Binder design against a Cytophagales galectin

The target was a galectin from Cytophagales, possibly a single domain of the full protein.

Target sequence: MIPAPSIEILADLTRPEHQGQQYDLHGMLHFERISLDNNTLTLKFQDNSATNIVSLIFHQVTPTRFAFMNIMDEFTWTLDLLYRGRVEVNGKLIELSEDGRGYFYVDFLEGQTIEFWAAGMEVKVGT

The starting design was a 66-residue minibinder: RRRRRQLVEIAPGKDPDGEPQVVFVFRNLKTGKDHVYYWSGDPFDLDDLKALQDSSDEDLREFLPQ

Structure prediction before any mutation:
């Protein structure tokens, strides 16, 4: 597990590395689903053949905001942005951090959004 | 204690008629069984989720018809 405080603020998390291999969650893999289990939030991605399966697993999650809607004629969601965040107040970026947890933003091009606190992130490749 | 069910999955998908929907899976906390629901209405948010996790089975089916 990568502790959330060790993740650089505003760093682009859409290209995770696992065992020296980088995966492109925006351009090369397809988003499959969000899973929620025992305060664990998992974002699962795979290619068309399911040869490459990549999961981002967030631990000790508290959801704070999300919006889900279906855009007509769209059957999939495309990951746009994923980062540990700051909030902008009067043009000034303020770090969001609480009790060893960071604040995460997930935005899809189709308009779905998720925001949550998490203590850490893990990259898993495979089933 | 207050929660009757737990949201366990959110995904893009198709309903049985092939129309694009947001797919929700809720786990019934008494039985452990998972149930699939479809949503294509106005944006579904965290307040909607909290309300549905505590609601009766009848109210859930009215809000998220299958």
């Amino acid at each position: 597990m990568i502790p959330a405080p060790s993740i650089e603020i505003l760093a682009d998390l859409t290209r995770p590395e696992h065992q020296g291999q980088q995966y492109d969650l925006h351009g090369m893999l397809h988003f499959e689903r969000i899973s929620l289990d025992n305060n664990t939030l998992t974002l699962k991605f795979q290619d068309n053949s399911a040869t490459n399966i990549v999961s981002l697993i967030f631990h000790q999650v508290t959801p704070t905001r999300f919006a889900f809607m279906n855009i007509m004629d769209e059957f999939t969601w495309t990951l746009d942005l994923l980062y540990r965040g700051r909030v902008e107040v009067n043009g000034k970026l303020i770090e969001l951090s609480e009790d060893g947890r960071g604040y995460f933003y997930v935005d899809f091009l189709e308009g779905q959004t998720i925001e949550f606190w998490a203590a850490g992130m893990e990259v898993k490749v495979g089933t | 204690r207050r929660r009757r069910r737990q949201l366990v999955e959110i995904a893009p998908g198709k309903d049985p008629d092939g129309e694009p929907q947001v797919v929700f899976v809720f786990r019934n906390l008494k039985t452990g069984k998972d149930h699939v629901y479809y949503w294509s209405g106005d944006p579904f948010d965290l307040d909607d989720l909290k309300a549905l996790q505590d609601s009766s089975d009848e109210d859930l089916r009215e809000f998220l018809p299958q």

The site comprised two stretches of target strand, Phe31 to Leu36 and Pro63 to Phe68, and a loop running from Met69 to Trp77. The binder's first strand paired with the target through backbone hydrogen bonds to Ile34 and Leu36, while its second strand, a loop and a helix covered the neighboring surface. All structures and outcomes here were computed, and none was measured by experiment. Each step changed the best design so far, called the parent.

When I10A and L46N were modeled together, the complex was destabilized. Binder Ala10 kept the backbone hydrogen bond to target Ile34 and the contact with Phe68, but no longer packed against Ile34. In the helix, Leu46 had covered target Pro63, Thr64 and Phe66; Asn46 instead hydrogen-bonded to the backbone of Thr64 and Phe66 and leaned on Arg65. The new bonds apparently did not repay the nonpolar contact lost across the two positions.

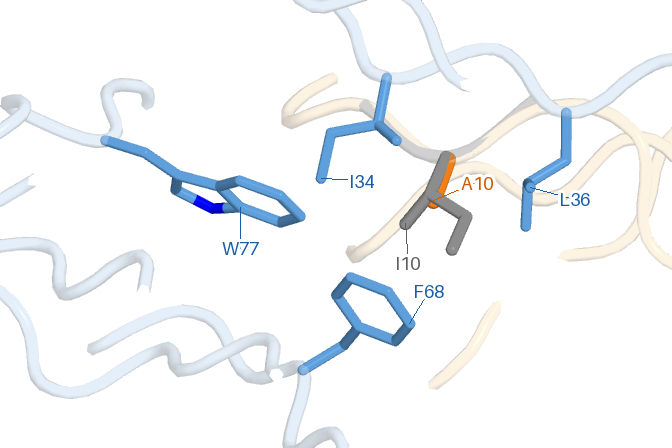
I10A beside target Ile34, Leu36, Phe68 and Trp77, with the old side chain gray, the new one orange and target residues blue. The close-ups each come from a single predicted structure, whose polar contacts are dashed; the text counts only contacts that most of the models share.

Introducing L7G and P43A decreased the predicted affinity, and the variant could not be placed reliably. Binder Leu7 had rested on target Leu36, and Pro43 on Met69. Glycine removes a side chain and both changes free the backbone, so lost packing or added flexibility could have been responsible.

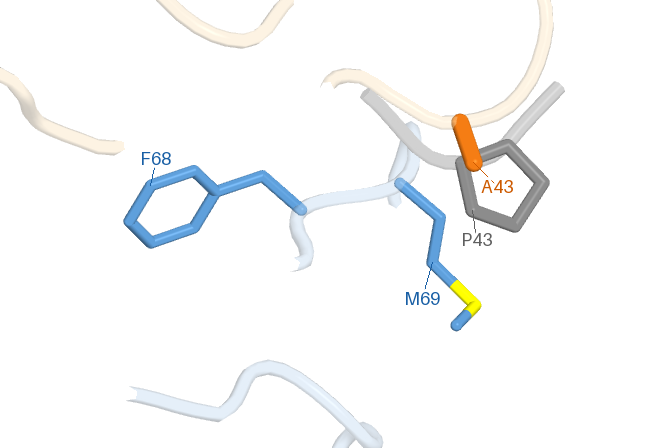
P43A with target Phe68 and Met69.

The variant carrying E9R and L49Y was a weaker predicted binder than the parent. Binder Glu9 had formed a salt bridge with target Arg33, whereas Arg9 put a second positive charge beside it. Tyr49 touched target Phe66 much as Leu49 had. Binder Gln6 gained a hydrogen bond to target Asp37, and Pro12 a contact with Phe75. Charge repulsion was the likelier cause, though the pair left that open.

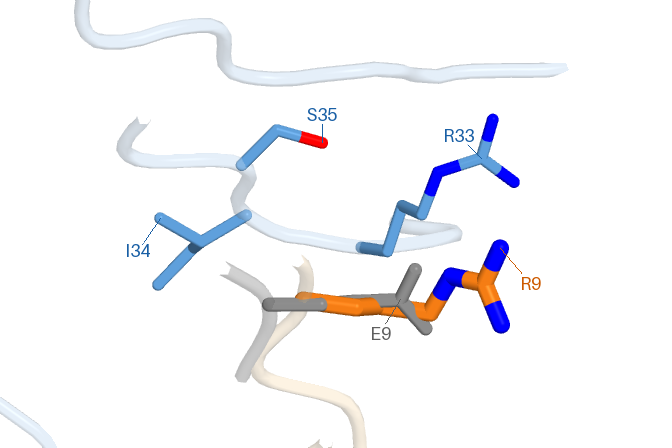
E9R with target Arg33, Ile34 and Ser35.

In the next step, F44A fell far below the parent in predicted binding and gave no dependable pose. From its loop, binder Phe44 had packed against target Phe66 and Phe68 and made a backbone hydrogen bond to Phe68. Alanine can form that bond too, so the loss suggested a need for hydrophobic bulk here.

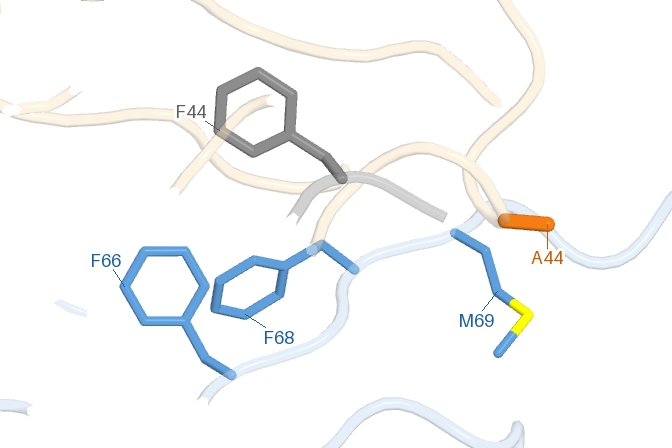
F44A overlaid on the parent's pose, with target Phe66, Phe68 and Met69.

E9L with P12V left the binder much weaker in the prediction, with its position on the target uncertain. Leucine could not reproduce the salt bridge to target Arg33, and valine replaced a proline that had nestled among target Phe31, Thr76 and Trp77. Either loss could have mattered.

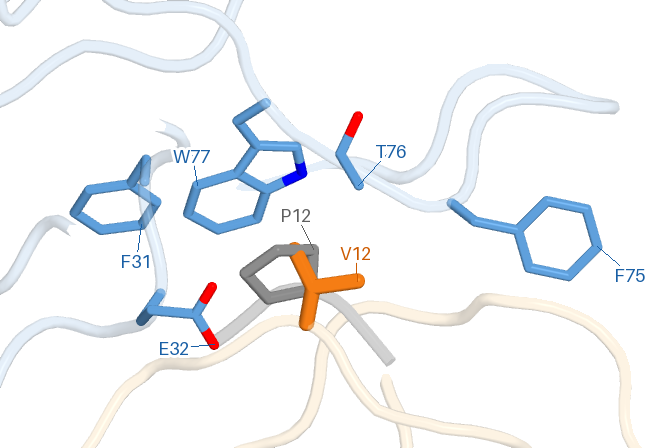
P12V overlaid on the parent's pose, with target Phe31, Glu32, Phe75, Thr76 and Trp77.

Modeling I10Y with V22H strongly destabilized the complex, and no reliable arrangement emerged. Binder Ile10 had sat against target Ile34 and Phe68, and Val22 against Phe68, Met69 and Trp77. Two larger, more polar rings probably fitted this hydrophobic patch poorly, although their effects were not separated.

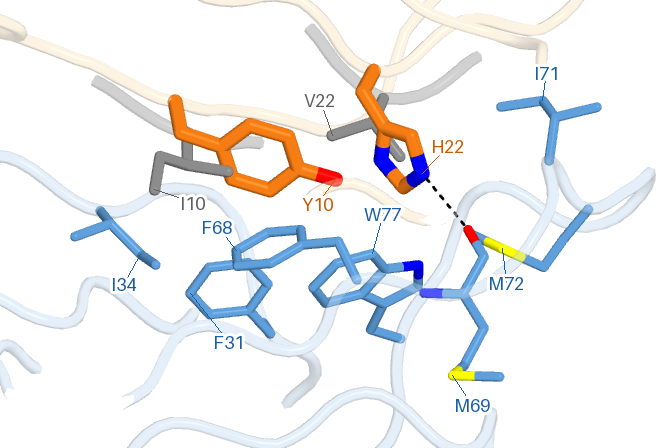
I10Y and V22H with target Phe31, Ile34, Phe68, Met69, Ile71, Met72 and Trp77.

Introducing E9M and F44Y sharply decreased the predicted affinity and left the pose unresolved. Methionine removed the binder's negative charge opposite target Arg33, while tyrosine added a hydroxyl to the ring that had lain against Phe66 and Phe68. With the salt bridge also gone, this step said little about tyrosine itself.

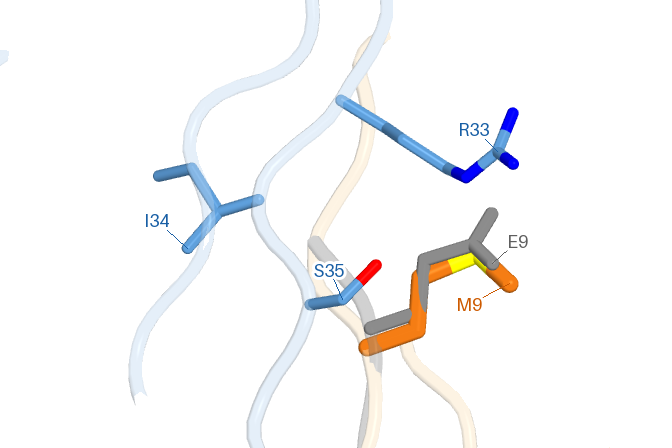
E9M overlaid on the parent's pose, with target Arg33, Ile34 and Ser35.

The P12S variant was predicted to be a far weaker binder than the parent, again without a trustworthy pose. This single change showed that binder Pro12 mattered in its own right. Its rigid, nonpolar ring presumably suited target Phe31, Thr76 and Trp77 in a way that a small, polar serine could not.

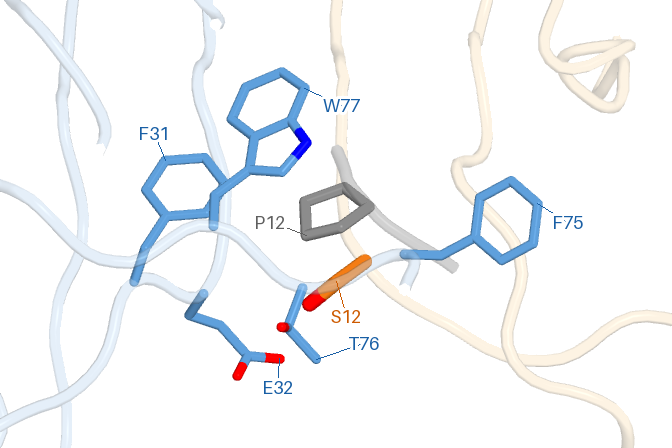
P12S with target Phe31, Glu32, Phe75, Thr76 and Trp77.

The pair D42N and P43D stood far below the parent in computed binding, and its placement was uncertain. Binder Asp42 had only grazed target Phe68, while Pro43 had packed against Met69. The pair shifted a negative charge one position along the loop, and a short carboxylate may have been a poor neighbor for methionine.

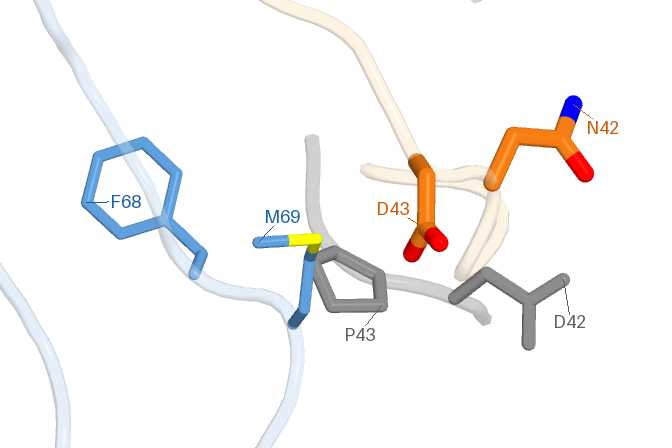
D42N and P43D with target Phe68 and Met69.

K14Q with P20A made the binder stronger in the prediction, and this variant became the parent. Binder Gln14 lay against target Phe75, as the lysine had. Ala20 kept the backbone hydrogen bond to Asn70 and the Phe75 contact, and also reached Asp73 and Glu74, while binder Ile10 gained contact with Trp77. The binder may have settled closer to the target loop, but neither change could be credited alone.

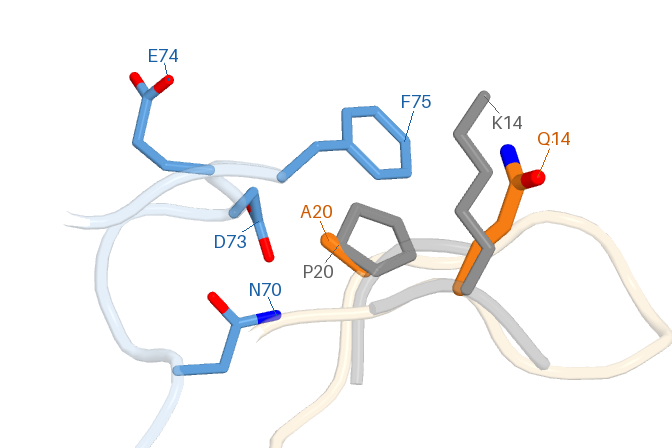
K14Q and P20A with target Asn70, Asp73, Glu74 and Phe75.

When E9R was modeled alone on this parent, the complex was greatly destabilized and had no reliable pose. Reversing the charge opposite target Arg33 was therefore enough to do harm, most likely by replacing attraction with repulsion. The drop was larger than when L49Y had accompanied it on the earlier parent, a difference the contacts did not explain.

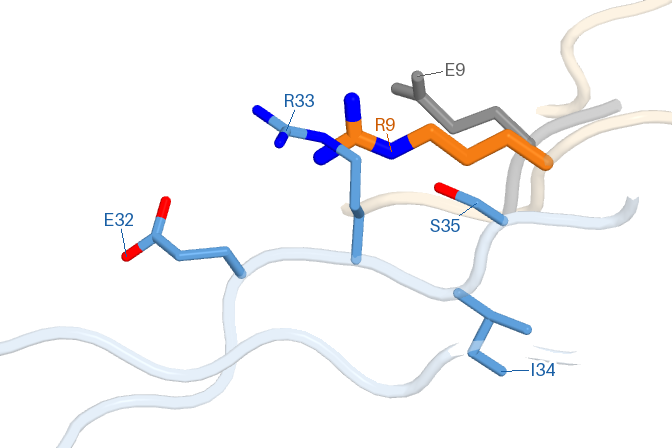
E9R overlaid on the parent's pose, with target Glu32, Arg33, Ile34 and Ser35.

Introducing W39F left the predicted affinity about the same. On the binder's third strand, Trp39 had only brushed target Phe68, and Phe39 packed against it properly. Binder Ile10 lost its Trp77 contact, however, which may have offset the gain. The parent was retained.

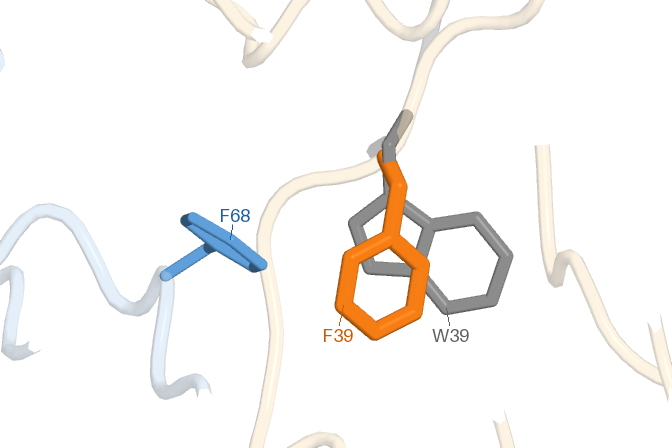
W39F with target Phe68.

The D42S variant was essentially no different from the parent in predicted binding and was not kept. Binder Ser42 skimmed target Phe68 and Met69, and Ala20 lost contact with Glu74. Position 42 lay at the rim of the interface, where its charge seemed to matter little.

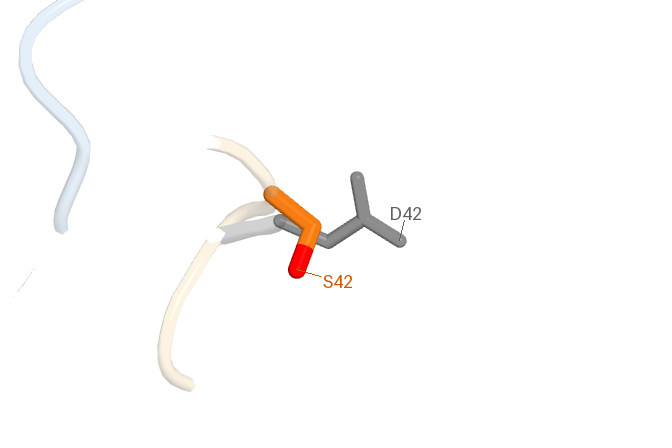
D42S, with no target residue near enough to be drawn.

P43K outperformed the parent in computed binding and was carried forward. Binder Lys43 kept the proline's contact with target Met69 and added one with Ala67. Lysine's long hydrocarbon stem can pack like a nonpolar side chain, and this apparently outweighed bringing its charge near target Arg65.

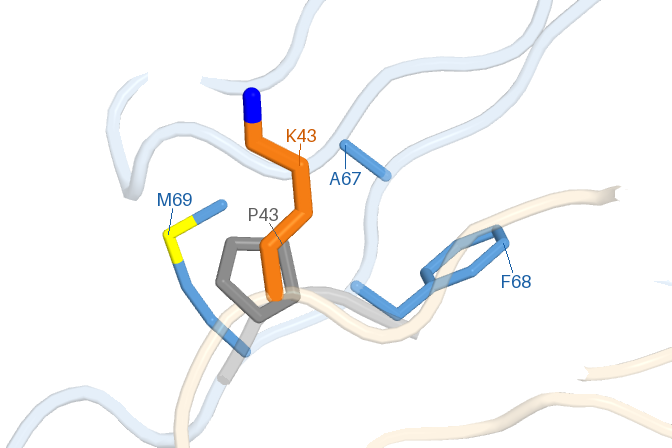
P43K with target Ala67, Phe68 and Met69.

V8R with F44I left the binder far weaker in the prediction, with no convincing pose. Binder Val8 had paired with target Leu36 through the backbone, and arginine put a long, charged side chain on that strand. Isoleucine replaced the ring resting on target Phe68. This step alone could not divide the effect between them.

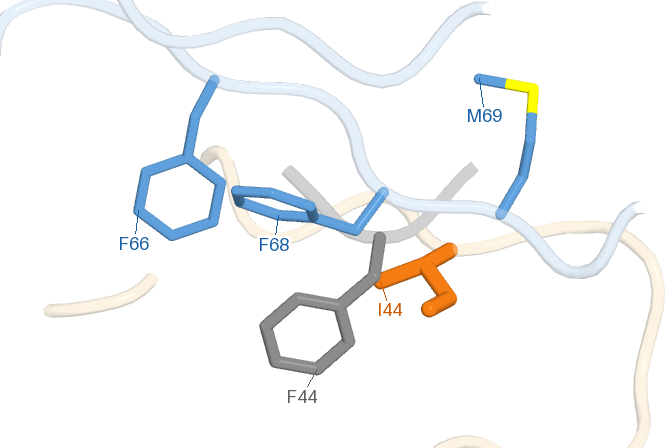
F44I overlaid on the parent's pose, with target Phe66, Phe68 and Met69.

When F24L and D45G were modeled, the complex was destabilized. Binder Phe24 had packed against target Phe68, but Leu24 made no consistent contact with the target. Position 45 only grazed Phe66 before and after, and binder Ile10 picked up contact with Phe66. The lost ring was the more visible cause, although glycine may also have loosened the loop.

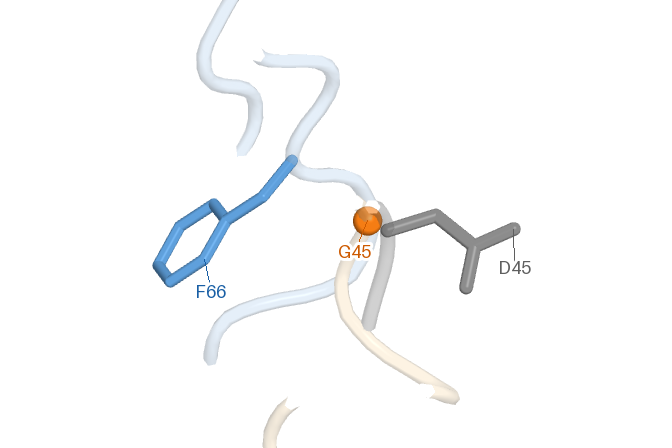
D45G with target Phe66.

Introducing V8L and F44I increased the predicted affinity, and the variant became the parent. Binder Leu8 kept the backbone bond to target Leu36, and Ile44 kept both the backbone bond and the packing with Phe68. Binder Leu49 shifted from Phe66 to Phe68, and Ile10 lost contact with Trp77. These contacts did not clearly explain the gain. However, the variant differed from the V8R and F44I pair only at position 8, which pointed to arginine as the earlier problem and showed that position 44 need not be aromatic.

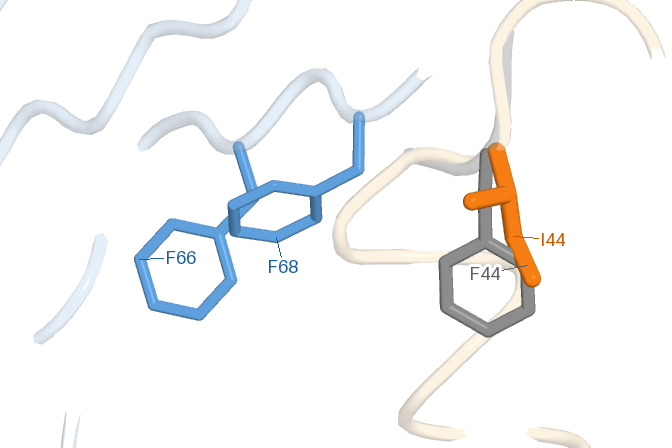
F44I with target Phe66 and Phe68.

That variant was the best overall, carrying V8L, K14Q, P20A, P43K and F44I. It was predicted to bind far better than the starting design, with a confidently modeled interface.

Final sequence: RRRRRQLLEIAPGQDPDGEAQVVFVFRNLKTGKDHVYYWSGDKIDLDDLKALQDSSDEDLREFLPQ

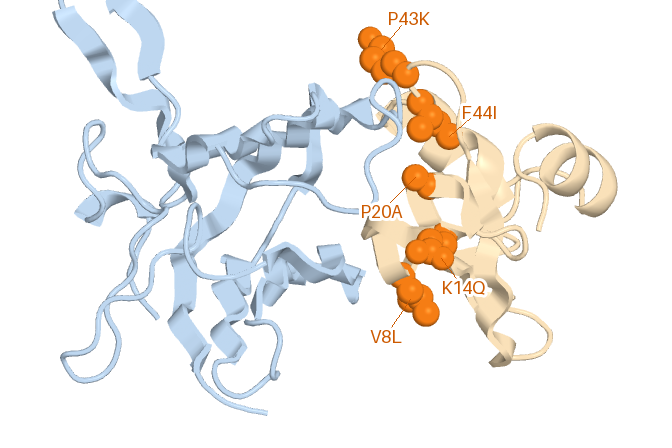
The final complex, with the target pale blue, the binder pale orange and the side chains that differ from the start as orange spheres.

For this target, the predictions favored a binder strand paired with Ile34 and Leu36, with a nonpolar residue at binder position 8, glutamate at 9 facing target Arg33, and proline at 12 against Phe31, Thr76 and Trp77. They favored hydrophobic cover over target Phe66 and Phe68, supplied by binder Ile10, Phe24, Leu46, Leu49 and a sizeable side chain at 44, with Val22 on target Met69 and Trp77. Lysine suited binder position 43, and Gln14 with Ala20 suited the loop around target Phe75, while positions 39 and 42 tolerated the changes tried. The clearest things to avoid, by these predictions, were arginine at 8 or 9, serine at 12 and alanine at 44. Trimming the other hydrophobic contacts or making them polar was also disfavored, though that evidence came only from paired changes.